Scientist: How does a binder grip a site that mixes exposed strand backbone, greasy side chains and charged residues? The target is bacterial small ribosomal subunit protein uS5.

Target sequence: MQKNNHNEEIEKEFEEVIVNIGRVTKVVKGGRRFRFTALVVIGDRKGTVGYGFGKAKEVPDAIKKAVDDAHKNLVKVNIKGTTIAHDIEHKFNASRIVLRPASEGTGVIAGGAARPVLELAGIQDVLSKSIGSNNPNNLVRATIQALTRIKA

Starting minibinder: SNSGGGGGDILSPEESVEDAKEFLDQAIEVLKLPRNEKSHKKLIMVYDSAMILLKFLSQNYEEKAKEVRAYMEENKKEVEEIIKYYKELTQ

Modelled complex:
């Protein structure tokens, strides 16, 4: 993965995590063609996080599109020290996420697609549980929406 | 509960390993081609694709990432040559 660089005064540095990669096989005259999809989460570990989705003929291009999309979906998250200020539960479609503050040193207790959202938002200690569907797109969205509802 | 990998868009961890290995195989085949603009673009694309899948696996499915790394070790000479060639093209 290649970083754009050199305009340090203007650019925020975002870490990128690939949540999943998908493939659609298209049979055409002369063989097989692939379309790839990517779901990514980006964040600065300082309270800004977002997610994006991309589709392209090649894997690197799908990632780039997903990252570009994620930059359009950034949100701010209230972080209290190394954790969140209070419990929150949120449902998006069939995915429900429960988040609870945790003491320093607990780490990010999360499974699947919720983990990169929490980590890249800058949360170092949190308890989480996903209930219902583990669809990565829905779980990522549920987690981000839960984070936006956390009050300072 | 579709852990067997039947989903339309999302690659299973197993499919991701298979695709990463396939991209590495394609990169090895590029080593056998005349070096020109077409083979240069192909090498970059397939190697980038393999490394992206390895990164994904490393972040989410460490045991599956180990399978890809083991495959790279099994093909160490070719992989070292791919990396050398890739660096010549991208630096």
């Amino acid at each position: 993965m290649q970083k754009n660089n050199h305009n340090e005064e203007i650019e925020k540095e975002f870490e990128e995590v690939i949540v999943n990669i998908g493939r659609v096989t298209k049979v055409v005259k002369g063989g097989r063609r692939f379309r790839f999809t990517a779901l990514v989460v980006i964040g600065d570990r300082k309270g800004t996080v977002g997610y994006g989705f991309g589709k392209a003929k090649e894997v690197p291009d799908a990632i780039k599109k997903a990252v570009d999309d994620a930059h359009k979906n950034l949100v701010k998250v209230n972080i209290k020290g190394t954790t969140i200020a209070h419990d929150i539960e949120h449902k998006f479609n069939a995915s429900r996420i429960v988040l609870r503050p945790a003491s320093e040193g607990t780490g990010v207790i999360a499974g699947g697609a919720a983990r990169p959202v929490l980590e890249l938002a800058g949360i170092q200690d949190v308890l989480s549980k996903s209930i219902g569907s583990n669809n990565p797109n829905n779980l990522v969205r549920a987690t981000i929406q839960a984070l936006t509802r956390i009050k300072a | 509960s579709n852990s067997g990998g039947g989903g339309g868009d999302i690659l299973s961890p197993e499919e991701s390993v298979e695709d990463a290995k396939e991209f590495l195989d394609q990169a090895i085949e590029v080593l056998k081609l005349p070096r020109n603009e077409k083979s240069h673009k192909k090498l970059i694309m397939v190697y980038d694709s393999a490394m992206i899948l390895l990164k994904f696996l490393s972040q989410n499915y460490e045991e599956k990432a180990k399978e890809v790394r083991a495959y790279m070790e099994e093909n160490k000479k070719e992989v070292e040559e791919i990396i050398k060639y890739y660096k010549e093209l991208t630096q």

Colleague: All structures and binding effects here come from computational prediction, not from experiment. Each design modifies the best so far, called the parent.

Scientist: What happens with N2S, D19Y, K38E and L43N?

Colleague: Of these, only Asp19, in the binder's first helix, has a steady contact, a salt bridge to target Arg23. The design is superior by the score and becomes the parent. Tyr19 hydrogen-bonds to Arg23 and lies against it and target Phe36. The ring plausibly adds buried surface while keeping a polar link, though no substitution is isolated.

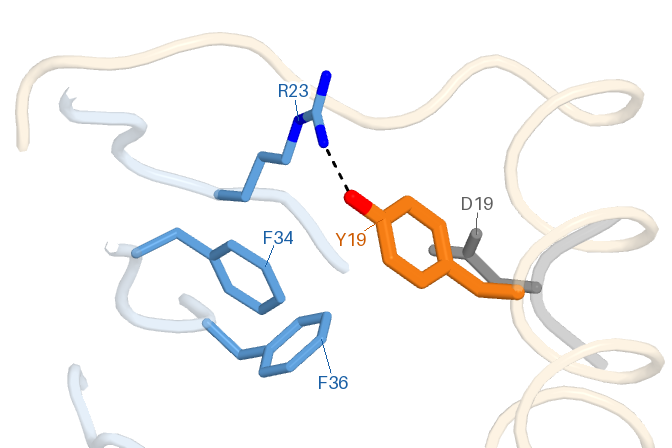
D19Y, with the old side chain gray, the new one orange, and target Arg23, Phe34 and Phe36 blue. The close-ups each come from a single predicted structure, whose polar contacts are dashed; the discussion ignores those that don't recur across predictions.

Scientist: And G7K with L11K, in the binder's loop?

Colleague: Gly7 grazes target Arg23 and Val24. Leu11 pairs backbones with target Ile21 and rests along Ile21, Gly22 and Arg23. The pair is predicted to be strongly deleterious. No reliable bound arrangement emerges, so there are no contacts to explain why.

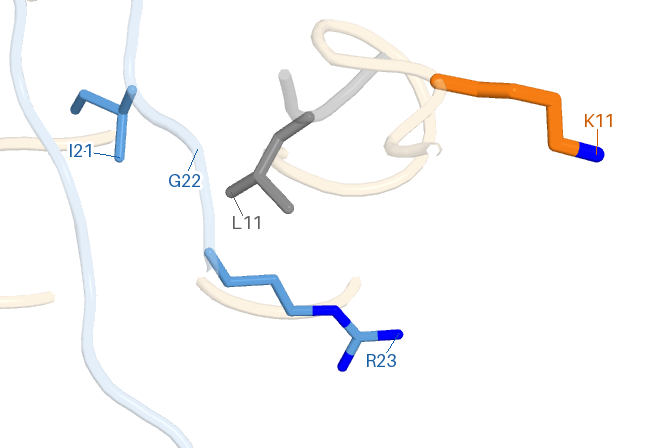
L11K, overlaid on the parent's pose, beside target Ile21, Gly22 and Arg23.

Scientist: What about I10Q with L11M?

Colleague: Ile10 touches target Asn20 and Pro136, beside Leu11's hold on the strand. This design is inferior by the score. Gln10 only skims the target, and Met11 keeps leucine's neighbors but loses the backbone hydrogen bond. Looser strand pairing may be the cost.

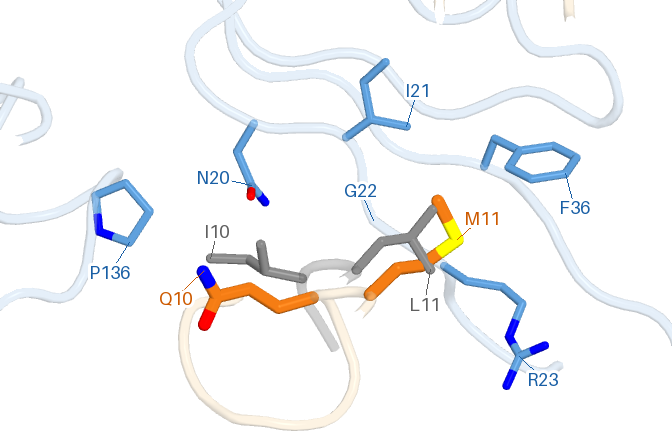
I10Q and L11M near target Asn20, Ile21, Arg23 and Pro136.

Scientist: How do Y19D and I52T fare?

Colleague: Tyr19 contacts target Arg23 and Phe36, while Ile52, in the binder's second helix, covers target Val59, Pro60 and Ile63. Together they are predicted to be deleterious. Asp19 regains the salt bridge but gives up Phe36, and Thr52 sets a hydroxyl by Val59 and Ile63. Either gain in polarity could be responsible.

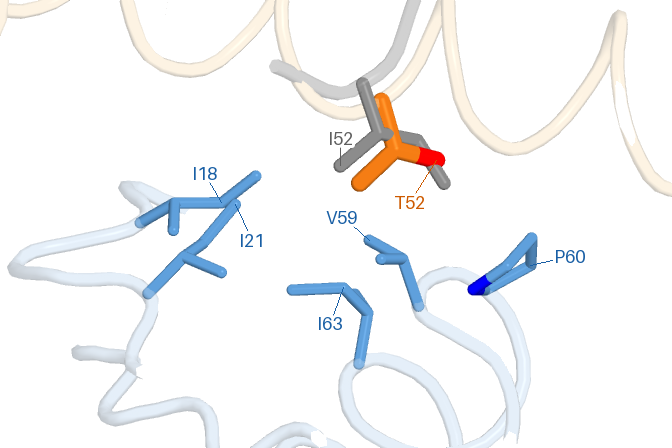
I52T facing target Val59, Pro60 and Ile63.

Scientist: What of S3Q and D9E?

Colleague: Ser3 has no lasting contact, and Asp9 pairs backbones with target Arg23. The prediction is neutral, so the parent stays. Gln3 remains free and Glu9 keeps the hydrogen bond, presumably because the longer side chain leaves the backbone in place.

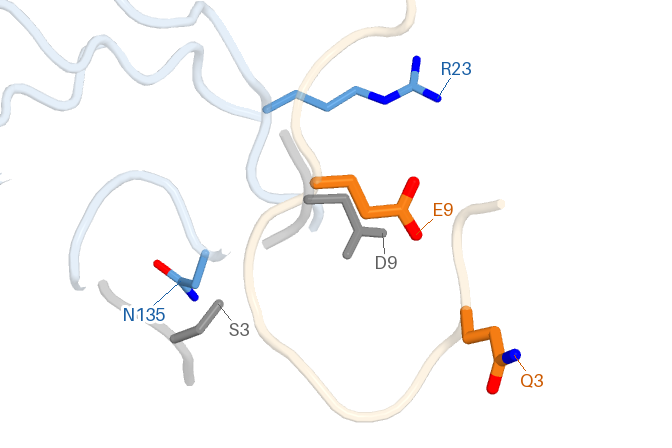
D9E and S3Q, with target Arg23 and Asn135.

Scientist: Suppose M45R comes with F56V?

Colleague: In the binder's second helix, Met45 touches target Glu58, and Phe56 spans target Ile18 through Ile21. By the score, the design is level with the parent, which is kept. Arg45 forms a salt bridge to Glu58, Val56 reaches only Ile18, and binder Ile52 picks up Ile21. Gains may offset losses.

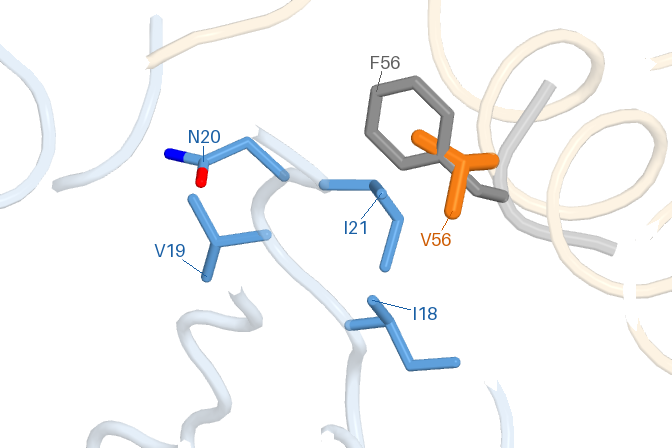
F56V over target Ile18, Val19, Asn20 and Ile21.

Scientist: And S3L, G6Q, I10S and F56I together?

Colleague: Ser3 is free, Gly6 brushes target Val24, Ile10 meets target Asn20 and Pro136, and Phe56 covers the strand. The result is far inferior by the score. The binder shifts, with Ser10 hydrogen-bonding to Asn20 and Ile56 retaining only target Ile18 and Ile21. Trimming two nonpolar contacts at once might unseat it, but the cause is unresolved.

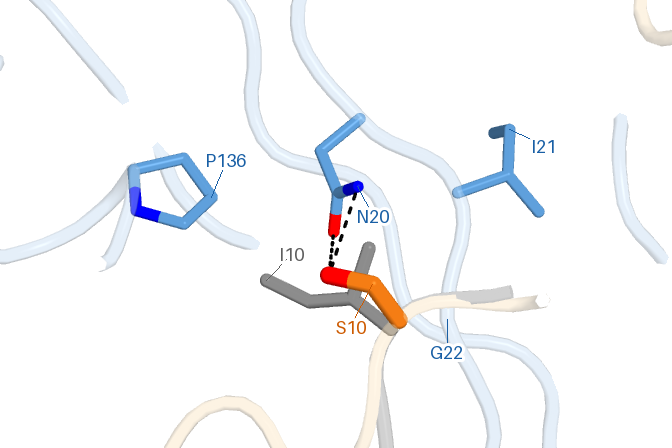
I10S beside target Asn20 and Pro136.

Scientist: What does L53H do alone?

Colleague: Leu53, in the second helix, leans on target Ile21. The substitution is predicted to be neutral and is not kept. His53 still meets Ile21, suggesting that a ring fits. Binder Phe23 loses target Phe36 and Val59, perhaps balanced by a new hydrogen bond from binder Gln59 to the backbone of target Glu16.

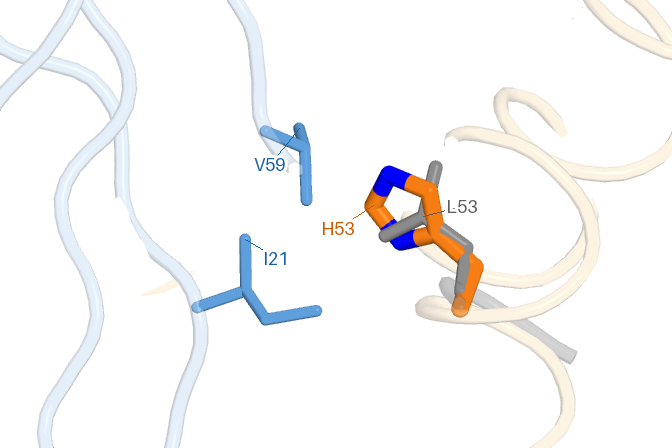
L53H near target Ile21 and Val59.

Scientist: How about S3T, D9N, L11H and F23W?

Colleague: Ser3 is free, Asp9 and Leu11 pair with the target strand, and Phe23 touches target Phe36 and Val59. This set is predicted to be strongly deleterious. Trp23 keeps its partners, but the binder moves, Asn9 disengages, and His11 bonds to the backbone of target Arg23 instead of Ile21. Binder Ile10 and Tyr19 also lose packing. Disrupted strand pairing is a likely contributor.

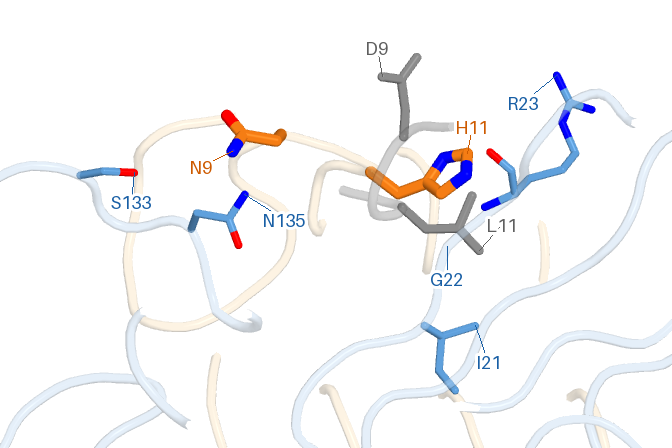
L11H and D9N along target Ile21, Gly22 and Arg23.

Scientist: And G6Q by itself?

Colleague: Gly6 only brushes target Val24. The score is essentially unchanged, and the parent stays. Gln6 makes glancing contact with target Phe53 and Asn135, probably too little to matter.

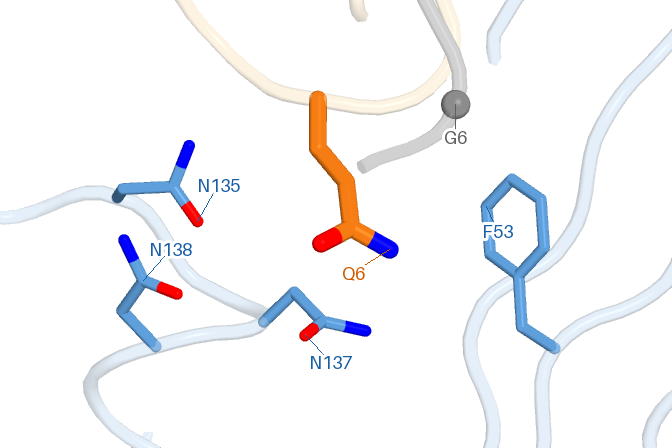
G6Q near target Phe53 and Asn135, with the parent overlaid on the new pose.

Scientist: What follows from G5I, G6K, S49Q and F56R?

Colleague: The glycines make little or no contact, Ser49 sits against target Val59, and Phe56 covers target Ile18 through Ile21. By the score, this design is far inferior. It cannot be placed with confidence, so crowding at position 49 or charge against the strand's nonpolar residues remains conjecture.

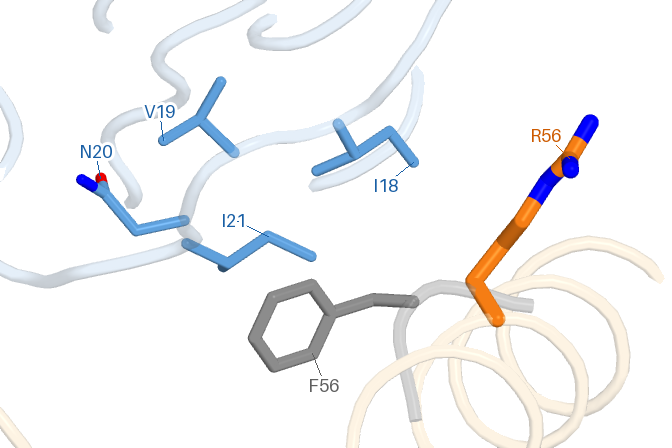
F56R, overlaid on the parent's pose, by target Ile18 through Ile21.

Scientist: What about L11K alone?

Colleague: Leu11 supplies packing and the backbone bond to target Ile21. Lysine is predicted to be strongly deleterious. The binder shifts, and Lys11 merely grazes target Asn20. Leucine's branched, nonpolar shape probably seats the backbone for pairing, and its loss could account for the G7K and L11K result.

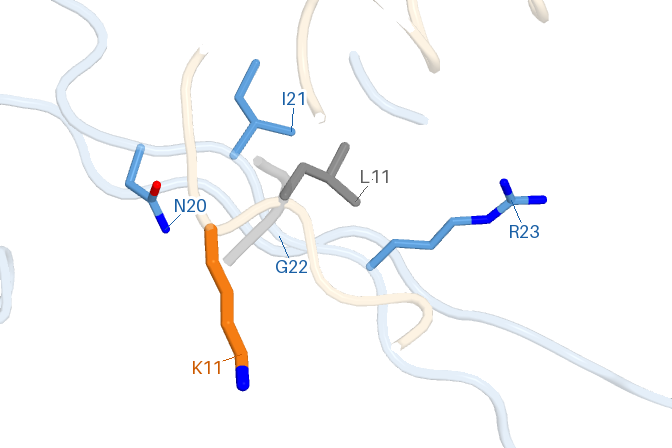
L11K with target Asn20, Ile21, Gly22 and Arg23.

Scientist: How do M51S and I52V fare?

Colleague: Met51 has no steady partner, while Ile52 covers target Val59, Pro60 and Ile63. Superior by the score, this design becomes the parent. Ser51 is free, and Val52 keeps Val59 and Ile63. Binder Ser49 gains Pro60, and binder Gln59 bonds to target Glu16's backbone. A smaller, still nonpolar residue may let the helix settle, though Ser51 could contribute.

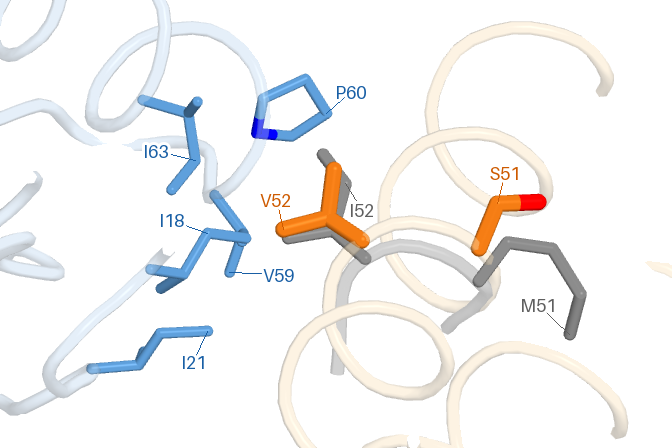
I52V and M51S, with target Val59, Pro60 and Ile63.

Scientist: And L53F?

Colleague: Leu53 touches only target Ile21. The substitution is predicted to be beneficial and is carried forward. Binder Phe53 bridges target Ile21, Phe36 and Val59, although binder Phe23 loses Val59. A large nonpolar ring seems to fill this patch better than leucine or the more polar histidine.

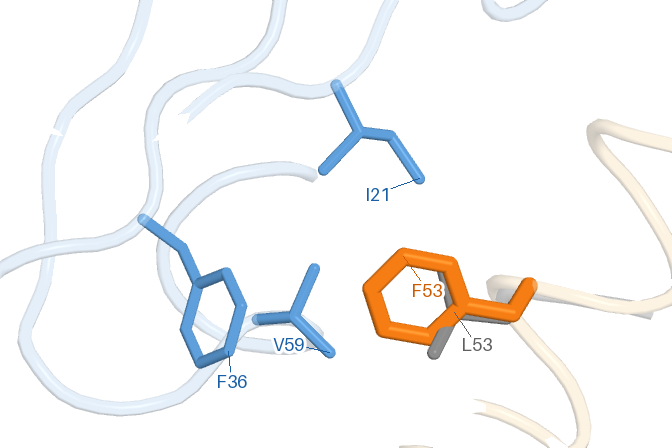
L53F among target Ile21, Phe36 and Val59.

Scientist: What about G4S with I10D?

Colleague: Gly4 is free, and Ile10 meets target Asn20 and Pro136. The pair is predicted to be neutral and is not adopted. Asp10 loses Pro136 but stays against Asn20 and hydrogen-bonds to it, possibly an even trade.

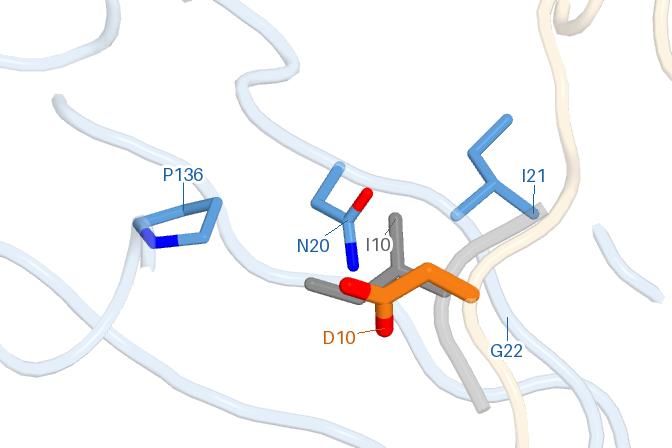
I10D beside target Asn20 and Pro136.

Scientist: Which design is best overall?

Colleague: The one carrying N2S, D19Y, K38E, L43N, M51S, I52V and L53F. It is far superior to the start by the score, with a confidently predicted interface.

Final sequence: SSSGGGGGDILSPEESVEYAKEFLDQAIEVLKLPRNEESHKKNIMVYDSASVFLKFLSQNYEEKAKEVRAYMEENKKEVEEIIKYYKELTQ

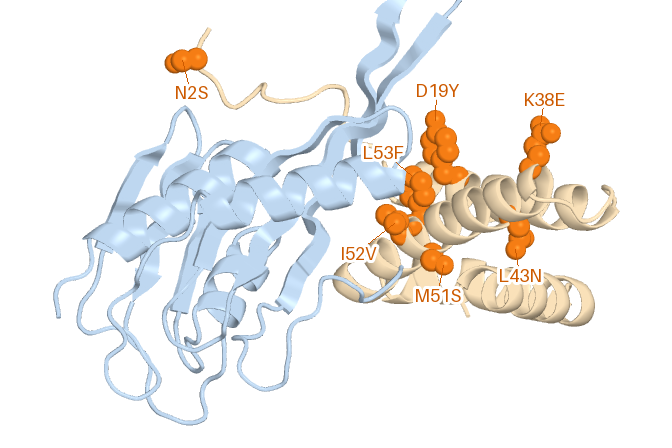
The final complex, with the target pale blue, the binder pale orange, and side chains that differ from the start as orange spheres.

Scientist: So what does this target want from a binder?

Colleague: The predictions favor a loop whose positions 9 and 11 pair backbones with target Arg23 and Ile21, with leucine at 11 and either acidic residue at 9. They also favor aromatic binder residues at 19, 23 and 53 around target Phe36, and a compact nonpolar residue at 52 against target Val59 and Ile63. Binder Phe56 covers the strand, while binder Gln59 and Asn60 hydrogen-bond to its backbone. Position 10 can apparently trade some packing for a hydrogen bond. Avoid lysine at 11 above all. On evidence from combined substitutions, be wary of other replacements there, threonine at 52, glutamine at 49 with arginine at 56, and shrinking 10 and 56 together.